# Mutations in a minibinder designed against an SMI1/KNR4 family protein

The target is an SMI1/KNR4 family protein from Flavobacteriaceae, or possibly one domain of it. Its site spans helices and loops, mixing aromatic and aliphatic side chains with polar and acidic ones.

Target sequence: MTPIEFQKLWMNNSSENWVEFPIDQIEKSNLNEKTKEFLKIGFPEDAAPFLGFGLISYDGEFNTIQNYYDDYELDDKTNNYWIFGSDNNGNPICIDSSDNDKLIILDHEQEFEFMETMNKNIAELASSILLYRNFVEKTNKEFGEDGLFESQFTEKHLTELENEFKKLNPNYYIESSFWDNEIENLRAEIE

The binder has 64 residues and faces the site with two helices.

Starting sequence: MTPEEMRERLDEIREVMRLEFLDALARLRESGELSEGVYYRLWASWMQFNIVRREIRARIDPLE

Predicted complex (target, then binder):
């Protein structure tokens, strides 16, 4: 998926804010060209399941974990973790430039230790949040505006969502454990 | 409190919280303040509450 294709698909169904990253700081980064192309076009500010994207630093700069938290004695590998967003618990979502720009979640309470893999690259993340949004919209359309909170989705809906993630990445349970965990949390609600 | 009483209490708390989240959604819809972002924040909070509730419940079972 290209960044322009993603922007068109996302904005077609959403009035939510779109965020951009500072071009000069992207160019100075050690991220690969495909990742830089995505960042230059921008990304949604918010996506289900409560993911936030954009510059989370007060100074409005595009930083690594080590550079932003420079008063900590962090492992040197965190200088490869580019801050891209955060999850529901305030844990940073980072792009790991030392591992082909894969998306990871770090534990802000345990000195930014690796917690979970979100996606193997930003294009896959873009596809993943579209898949999840479609599941949310389908549930609300089928069961009404409270259908999601009342867990009215069924095993059939979850299997379809799971199959879409498998089409996107046949190894998603390892390479996108974040999404596997999200589906399992949904499944626990209907068991 | 017995393990059975603890499980019943968790079920009561879940029901109260469910009604509170549904009421919050209804009020925000009426006021026009239910943006997509606010909706997902409430849903994420509800999901997190249920994850913690299930973890607590799993710890009660061995107390038998």
């Amino acid at each position: 998926m290209t960044p322009i294709e993603f922007q068109k698909l996302w904005m077609n169904n959403s009035s939510e804010n779109w965020v951009e990253f500072p071009i000069d700081q992207i160019e100075k980064s050690n991220l690969n060209e495909k990742t830089k192309e995505f960042l230059k076009i921008g990304f949604p500010e918010d996506a289900a399941p409560f993911l936030g994207f954009g510059l989370i630093s007060y100074d409005g700069e595009f930083n690594t974990i080590q550079n932003y938290y420079d008063d900590y004695e962090l492992d040197d590998k965190t200088n490869n973790y580019w801050i891209f967003g955060s999850d529901n618990n305030g844990n940073p979502i980072c792009i790991d430039s030392s591992d082909n720009d894969k998306l990871i979640i770090l534990d802000h309470e345990q000195e930014f230790e690796f917690m979970e893999t979100m996606n193997k690259n930003i294009a896959e993340l873009a596809s993943s949040i579209l898949l999840y949004r479609n599941f949310v919209e389908k549930t609300n359309k089928e069961f009404g505006e409270d259908g999601l909170f009342e867990s009215q989705f069924t095993e059939k809906h979850l299997t379809e969502l799971e199959n879409e993630f498998k089409k996107l990445n046949p190894n998603y349970y390892i390479e996108s454990s974040f999404w596997d965990n999200e589906i399992e949390n949904l499944r626990a609600e209907i068991e | 409190m017995t393990p059975e009483e603890m499980r019943e209490r968790l079920d009561e708390i879940r029901e109260v919280m469910r009604l509170e989240f549904l009421d919050a959604l209804a009020r925000l819809r009426e006021s026009g303040e239910l943006s997509e972002g606010v909706y997902y924040r409430l849903w994420a909070s509800w999901m997190q509450f249920n994850i913690v509730r299930r973890e607590i419940r799993a710890r009660i079972d061995p107390l038998e």

All structures and effects described here are predictions, and none rests on measurement. Each trial mutates the working design, meaning the best design so far, and is compared with it.

## 1. Val16Ala

Val16Ala in the binder produces about the same predicted binding as the working design. Neither side chain at this helix 1 position keeps contact with the target, which probably explains the tolerance. Valine stays.

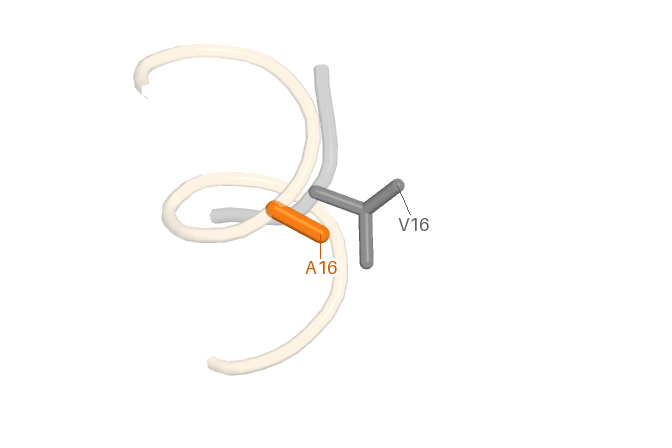
Val16Ala has no target residue near enough to draw; close-ups show old side chains in gray, new ones in orange and target residues in blue. Each close-up shows one of several predicted models, with close polar atoms joined by dashes; some don't hold up in repeat predictions, and the text doesn't count them.

## 2. Arg54Glu

With Arg54Glu, predicted affinity decreases sharply. Arg54, on binder helix 2, rests against target Ala188 and forms a salt bridge with target Glu189. The variant cannot be placed reliably on the target, plausibly because glutamate turns that attraction into repulsion. Arginine stays.

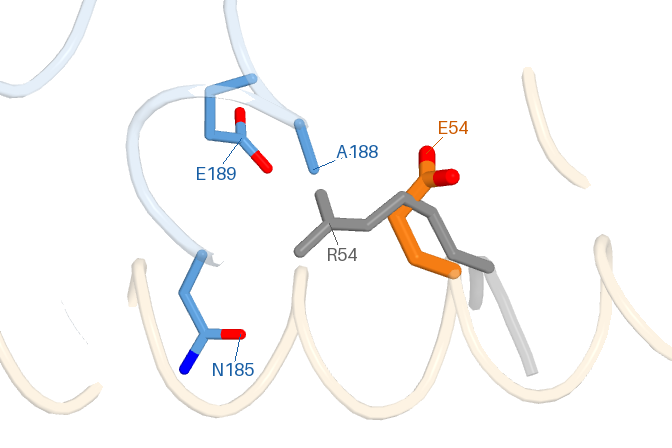
Arg54Glu is shown with target Asn185, Ala188 and Glu189.

## 3. Arg29His, Glu36Tyr and Tyr39Leu

Swapping in Arg29His, Glu36Tyr and Tyr39Leu is expected to leave a much weaker binder. Originally, binder Arg29 pairs with target Glu145 and Asp146, binder Glu36 hydrogen-bonds to target Ser14, and binder Tyr39 to target Asn140. The variant has no dependable modelled arrangement. Losing these polar links could explain that, but the trial cannot apportion blame. All three mutations are discarded.

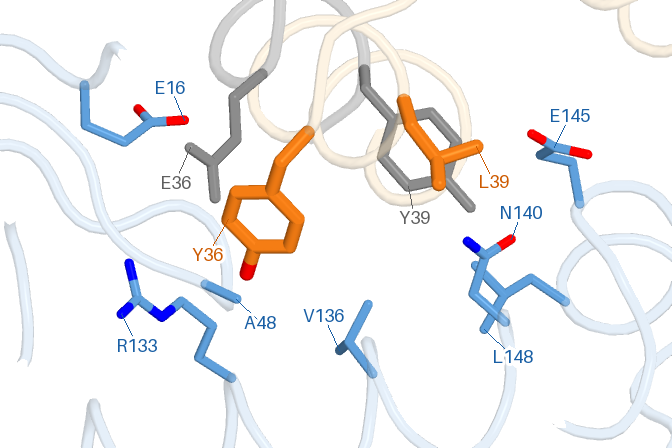
Tyr39Leu and Glu36Tyr appear with target Glu16, Arg133, Asn140 and Leu148.

## 4. Ala44Gly

Taken alone, the Ala44Gly variant is predicted to bind more tightly than the working design. Alanine, midway along binder helix 2, sits against target Phe50 and Asn88, whereas glycine only grazes target Pro49 and Phe50. The backbone of binder Gly37 also gains a hydrogen bond to target Glu16. Glycine usually costs helix stability, but removing the methyl group may let this helix settle closer to the target's loops. Ala44Gly is carried forward.

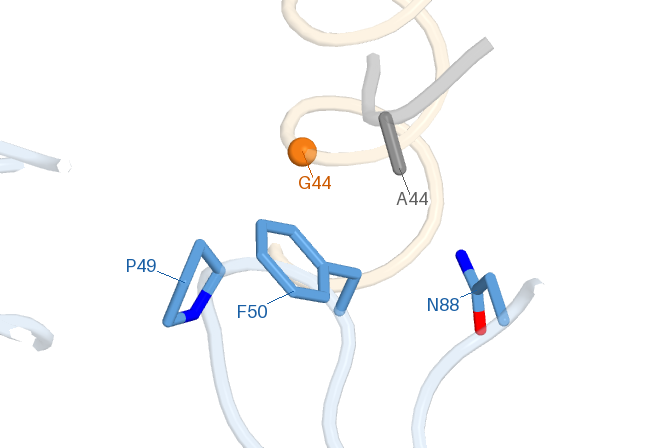
Ala44Gly is shown with target Pro49, Phe50 and Asn88.

## 5. Met6Gln

Met6Gln produces looser predicted binding than the working design. Neither residue, early in binder helix 1, steadily touches the target, so the contacts do not explain the loss. Methionine stays.

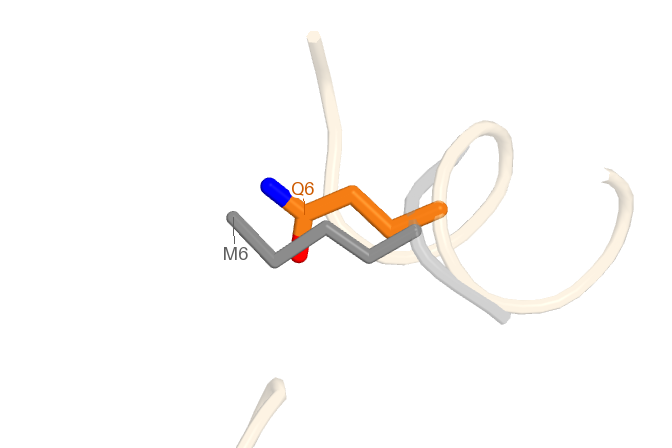
Met6Gln is shown with no target residue in range.

## 6. Val38Asn and Ser45Ala

With Val38Asn and Ser45Ala, affinity is expected to increase. Both helix 2 mutations remove interactions: binder residue 38 stops touching target Asp46, and binder residue 45 trades a hydrogen bond to target Asn88 for faint contact with it and Phe50. Meanwhile, binder Arg29 gains a hydrogen bond to the backbone of target Glu145. Removing a nonpolar group from beside a carboxylate may help, as may alanine's preference for helices, but their effects are not separated. Both are carried forward.

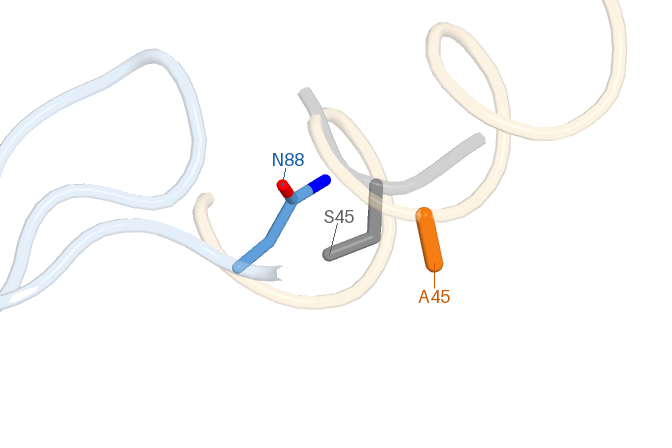
Ser45Ala is shown with target Asn88.

## 7. Arg14Gly, Phe21Tyr and Leu42Phe

Introducing Arg14Gly, Phe21Tyr and Leu42Phe is predicted to leave a far weaker binder. Binder positions 21 and 42 still touch target Phe149, but the salt bridges from binder Arg14 and Arg53 to target Glu189 disappear. Lost charge pairing, a more flexible helix 1 or crowding by the larger side chains could each contribute. None is kept.

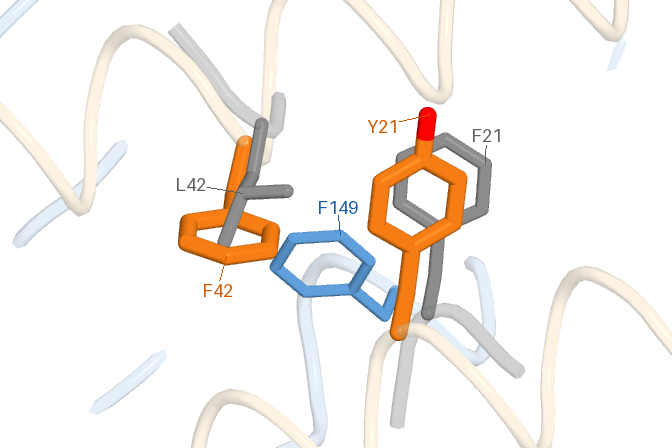
Phe21Tyr and Leu42Phe appear with target Phe149.

## 8. Tyr39Leu

Taken alone, the Tyr39Leu variant is expected to bind far less tightly than the working design. On binder helix 2, tyrosine hydrogen-bonds to target Asn140 while lying against target Leu148 and Phe149. Leucine touches target Glu145 and Phe149 but loses the other two partners. This suggests that the position needs both the ring's reach and its polar tip. Tyrosine stays.

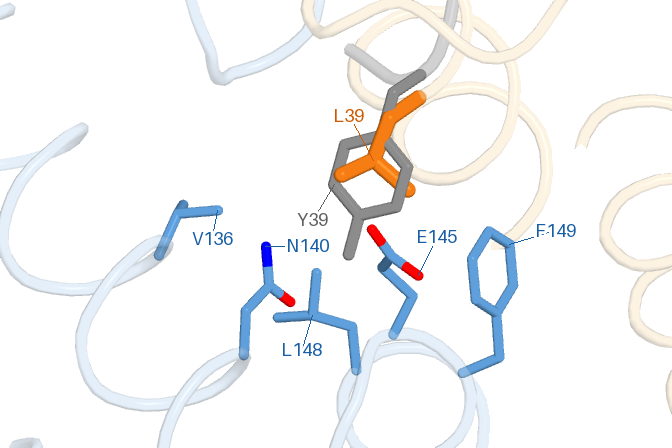
Tyr39Leu is shown with target Asn140, Glu145, Leu148 and Phe149.

## 9. Ser35Val, Tyr39Thr and Asn50Asp

Ser35Val, Tyr39Thr and Asn50Asp together produce much looser predicted binding, with no reliable placement on the target. Ser35, in a binder loop, originally just brushes target Glu16. Threonine is probably too short to replace the tyrosine, and binder Asn50 lies against target Glu189, which could repel an aspartate. The causes remain entangled, and the set is dropped.

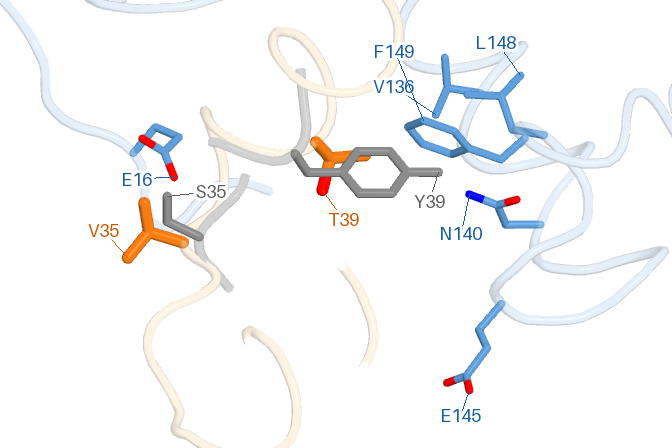
Tyr39Thr and Ser35Val are overlaid on the working design's pose, with target Glu16, Asn140, Leu148 and Phe149.

## 10. Leu22Tyr, Tyr40Glu and Trp43Tyr

With Leu22Tyr, Tyr40Glu and Trp43Tyr, computed affinity falls steeply. Beforehand, binder Leu22 touches target Asp146 and Glu150, and binder Tyr40 covers target Asp46, Ala47, Ala48 and Arg133. Binder Trp43 nestles among target Pro49, Leu148, Phe149 and Leu186 and hydrogen-bonds to target Tyr132. No trustworthy complex emerges for the variant, perhaps because it gives up aromatic surface and puts an acid near target Asp46. The working design is unchanged.

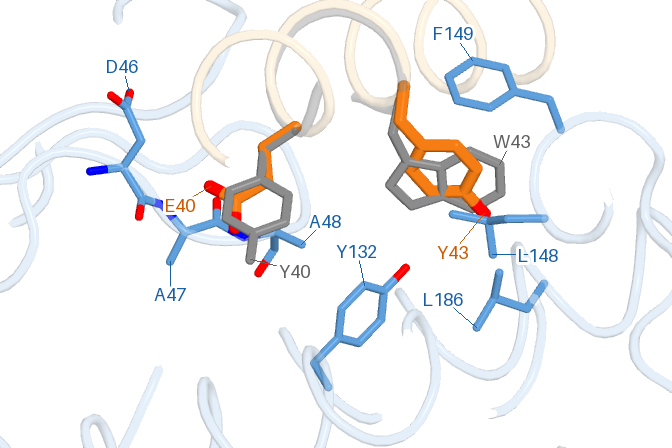
Trp43Tyr and Tyr40Glu are overlaid on the working design's pose, with target Asp46, Tyr132, Phe149 and Leu186.

## 11. Ile13Val, Glu20Val and Asp61Asn

Swapping in Ile13Val, Glu20Val and Asp61Asn is predicted to leave a stronger binder. The first two lie in binder helix 1 and the third in its terminal loop, all without lasting target contact before or after. Elsewhere, binder Arg18 gains hydrogen bonds to target Ser151 and the Phe149 backbone, while binder Glu36 and Gly37 lose contact with target Glu16. The benefit seems indirect and cannot be assigned to one mutation. All three are carried forward.

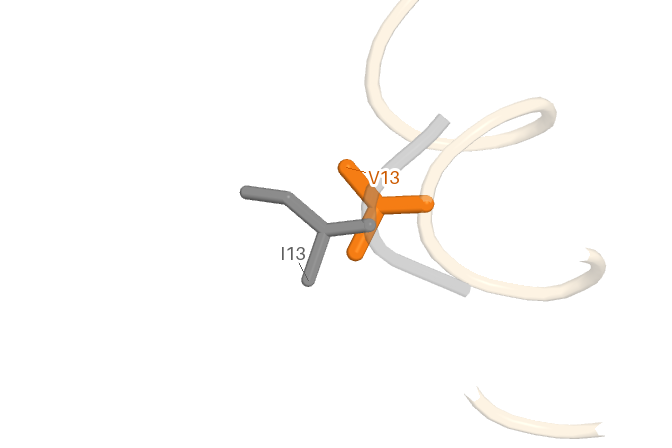
Ile13Val is shown with no target residue in range.

## 12. Met6Gln

Taken alone, the Met6Gln variant is now predicted to bind about as tightly as the working design. Again, neither residue engages the target. The difference from trial 5 may reflect the changed binder sequence or variability in the prediction. Methionine stays.

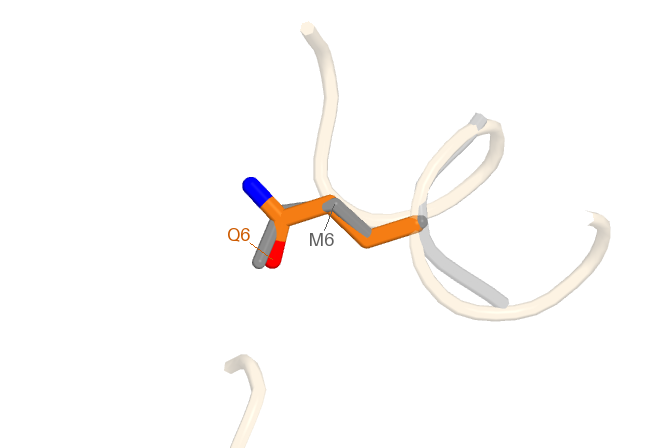
Met6Gln appears with no target residue close enough to draw.

## 13. Trp43Tyr and Met47Arg

Trp43Tyr and Met47Arg, both in binder helix 2, produce looser predicted binding. Tyrosine keeps much of the tryptophan's packing but loses target Leu186 and the hydrogen bond to target Tyr132. Arginine exchanges methionine's contacts with target Asn185, Leu186 and Glu189 for a salt bridge to target Glu182. The new charge pair apparently cannot offset these losses, and neither mutation is kept.

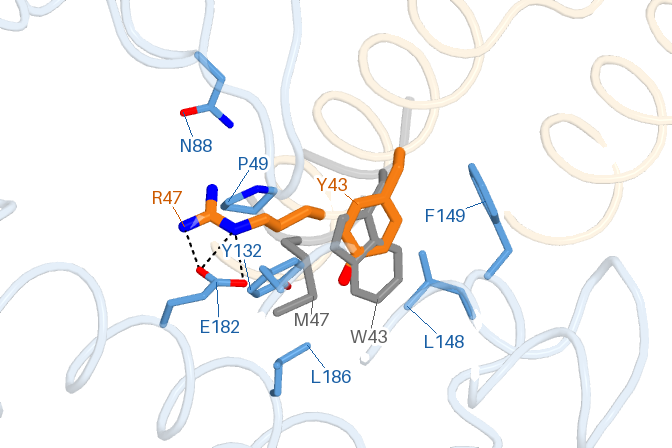
Trp43Tyr and Met47Arg appear with target Tyr132, Phe149, Glu182 and Leu186.

## 14. Trp46Ile

With Trp46Ile, affinity is expected to decrease greatly. Both side chains reach target Phe149 from binder helix 2, but isoleucine offers less surface and no aromatic ring, which may make it a poorer partner. Binder Arg18 also loses its hydrogen bond to target Ser151. Tryptophan stays.

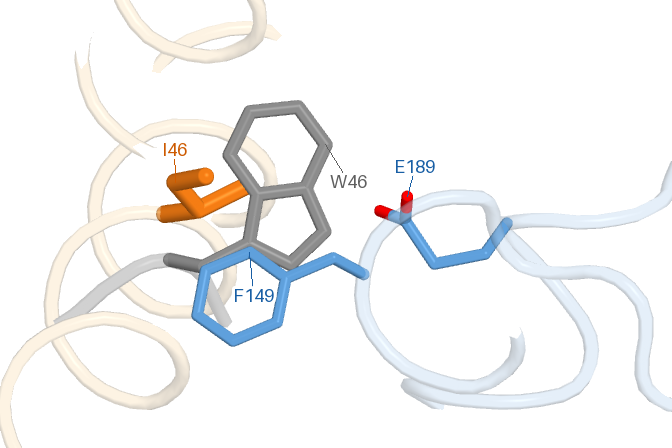
Trp46Ile is shown with target Phe149 and Glu189.

## 15. Arg29His

Swapping in Arg29His is predicted to leave a much weaker binder. From binder helix 1, arginine forms salt bridges with target Glu145 and Asp146 and hydrogen-bonds to the Glu145 backbone. Histidine still touches and hydrogen-bonds to that glutamate, but makes neither salt bridge. Being shorter and mostly neutral, it probably suits this acidic loop poorly. Arginine stays.

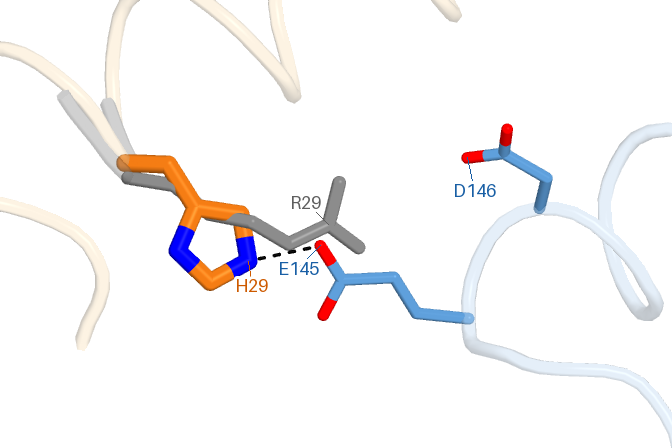
Arg29His is shown with target Glu145 and Asp146.

## 16. Leu22His, Gly37Arg and Trp46Phe

The variant combining Leu22His, Gly37Arg and Trp46Phe is expected to bind far less tightly than the working design. Binder His22 hydrogen-bonds to target Asp146 but lacks leucine's contact with target Glu150. Binder Arg37 pairs with target Glu45 and Asp46, where glycine made little contact, and binder Phe46 still meets target Phe149. The smaller ring, or the hydrogen bonds lost by binder Arg18, Arg29 and Glu36, may outweigh the added polar contacts. None is kept.

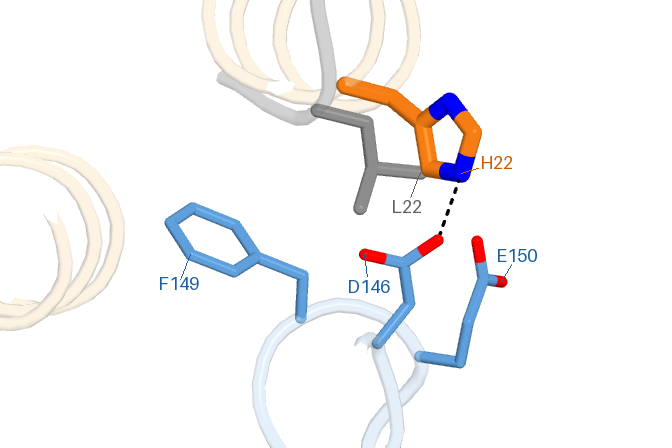
Leu22His is shown with target Asp146, Phe149 and Glu150.

## The resulting design and the target's preferences

The best design is that of trial 11, carrying Ile13Val, Glu20Val, Val38Asn, Ala44Gly, Ser45Ala and Asp61Asn. Its predicted binding is far better than the starting design's, and its interface is modelled with confidence.

Final sequence: MTPEEMRERLDEVREVMRLVFLDALARLRESGELSEGNYYRLWGAWMQFNIVRREIRARINPLE

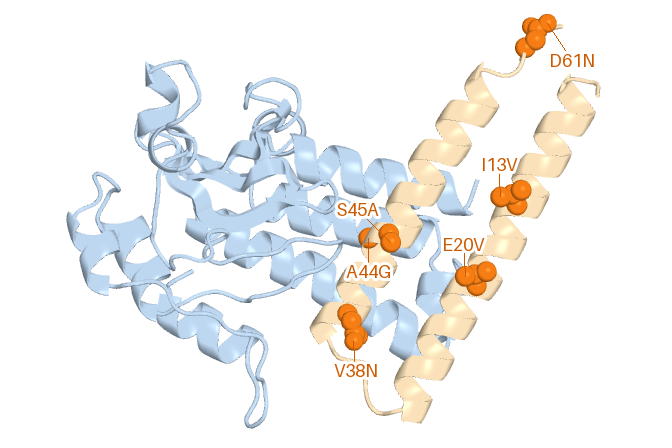
The final complex shows the target in pale blue and the binder in pale orange, with side chains that differ from the start as orange spheres.

The predictions favor a binder that surrounds target Phe149 and its nonpolar neighbors with large side chains. Binder Tyr39, which also hydrogen-bonds to target Asn140, and binder Trp46 have the clearest support from single mutations. Binder Phe21, Leu25, Trp43 and Met47 complete the modelled patch, although none is tested alone. At its edges, arginines are favored at binder position 29, facing target Glu145 and Asp146, and position 54, facing target Glu189.

Glycine is favored at binder position 44, whose backbone hydrogen-bonds to target Pro49 and Asn88 in the final model. The other retained mutations are supported only as groups. The predictions argue against replacing the central aromatics with aliphatic residues, neutralizing or reversing the flanking positive charges, and accepting new salt bridges at the expense of existing packing.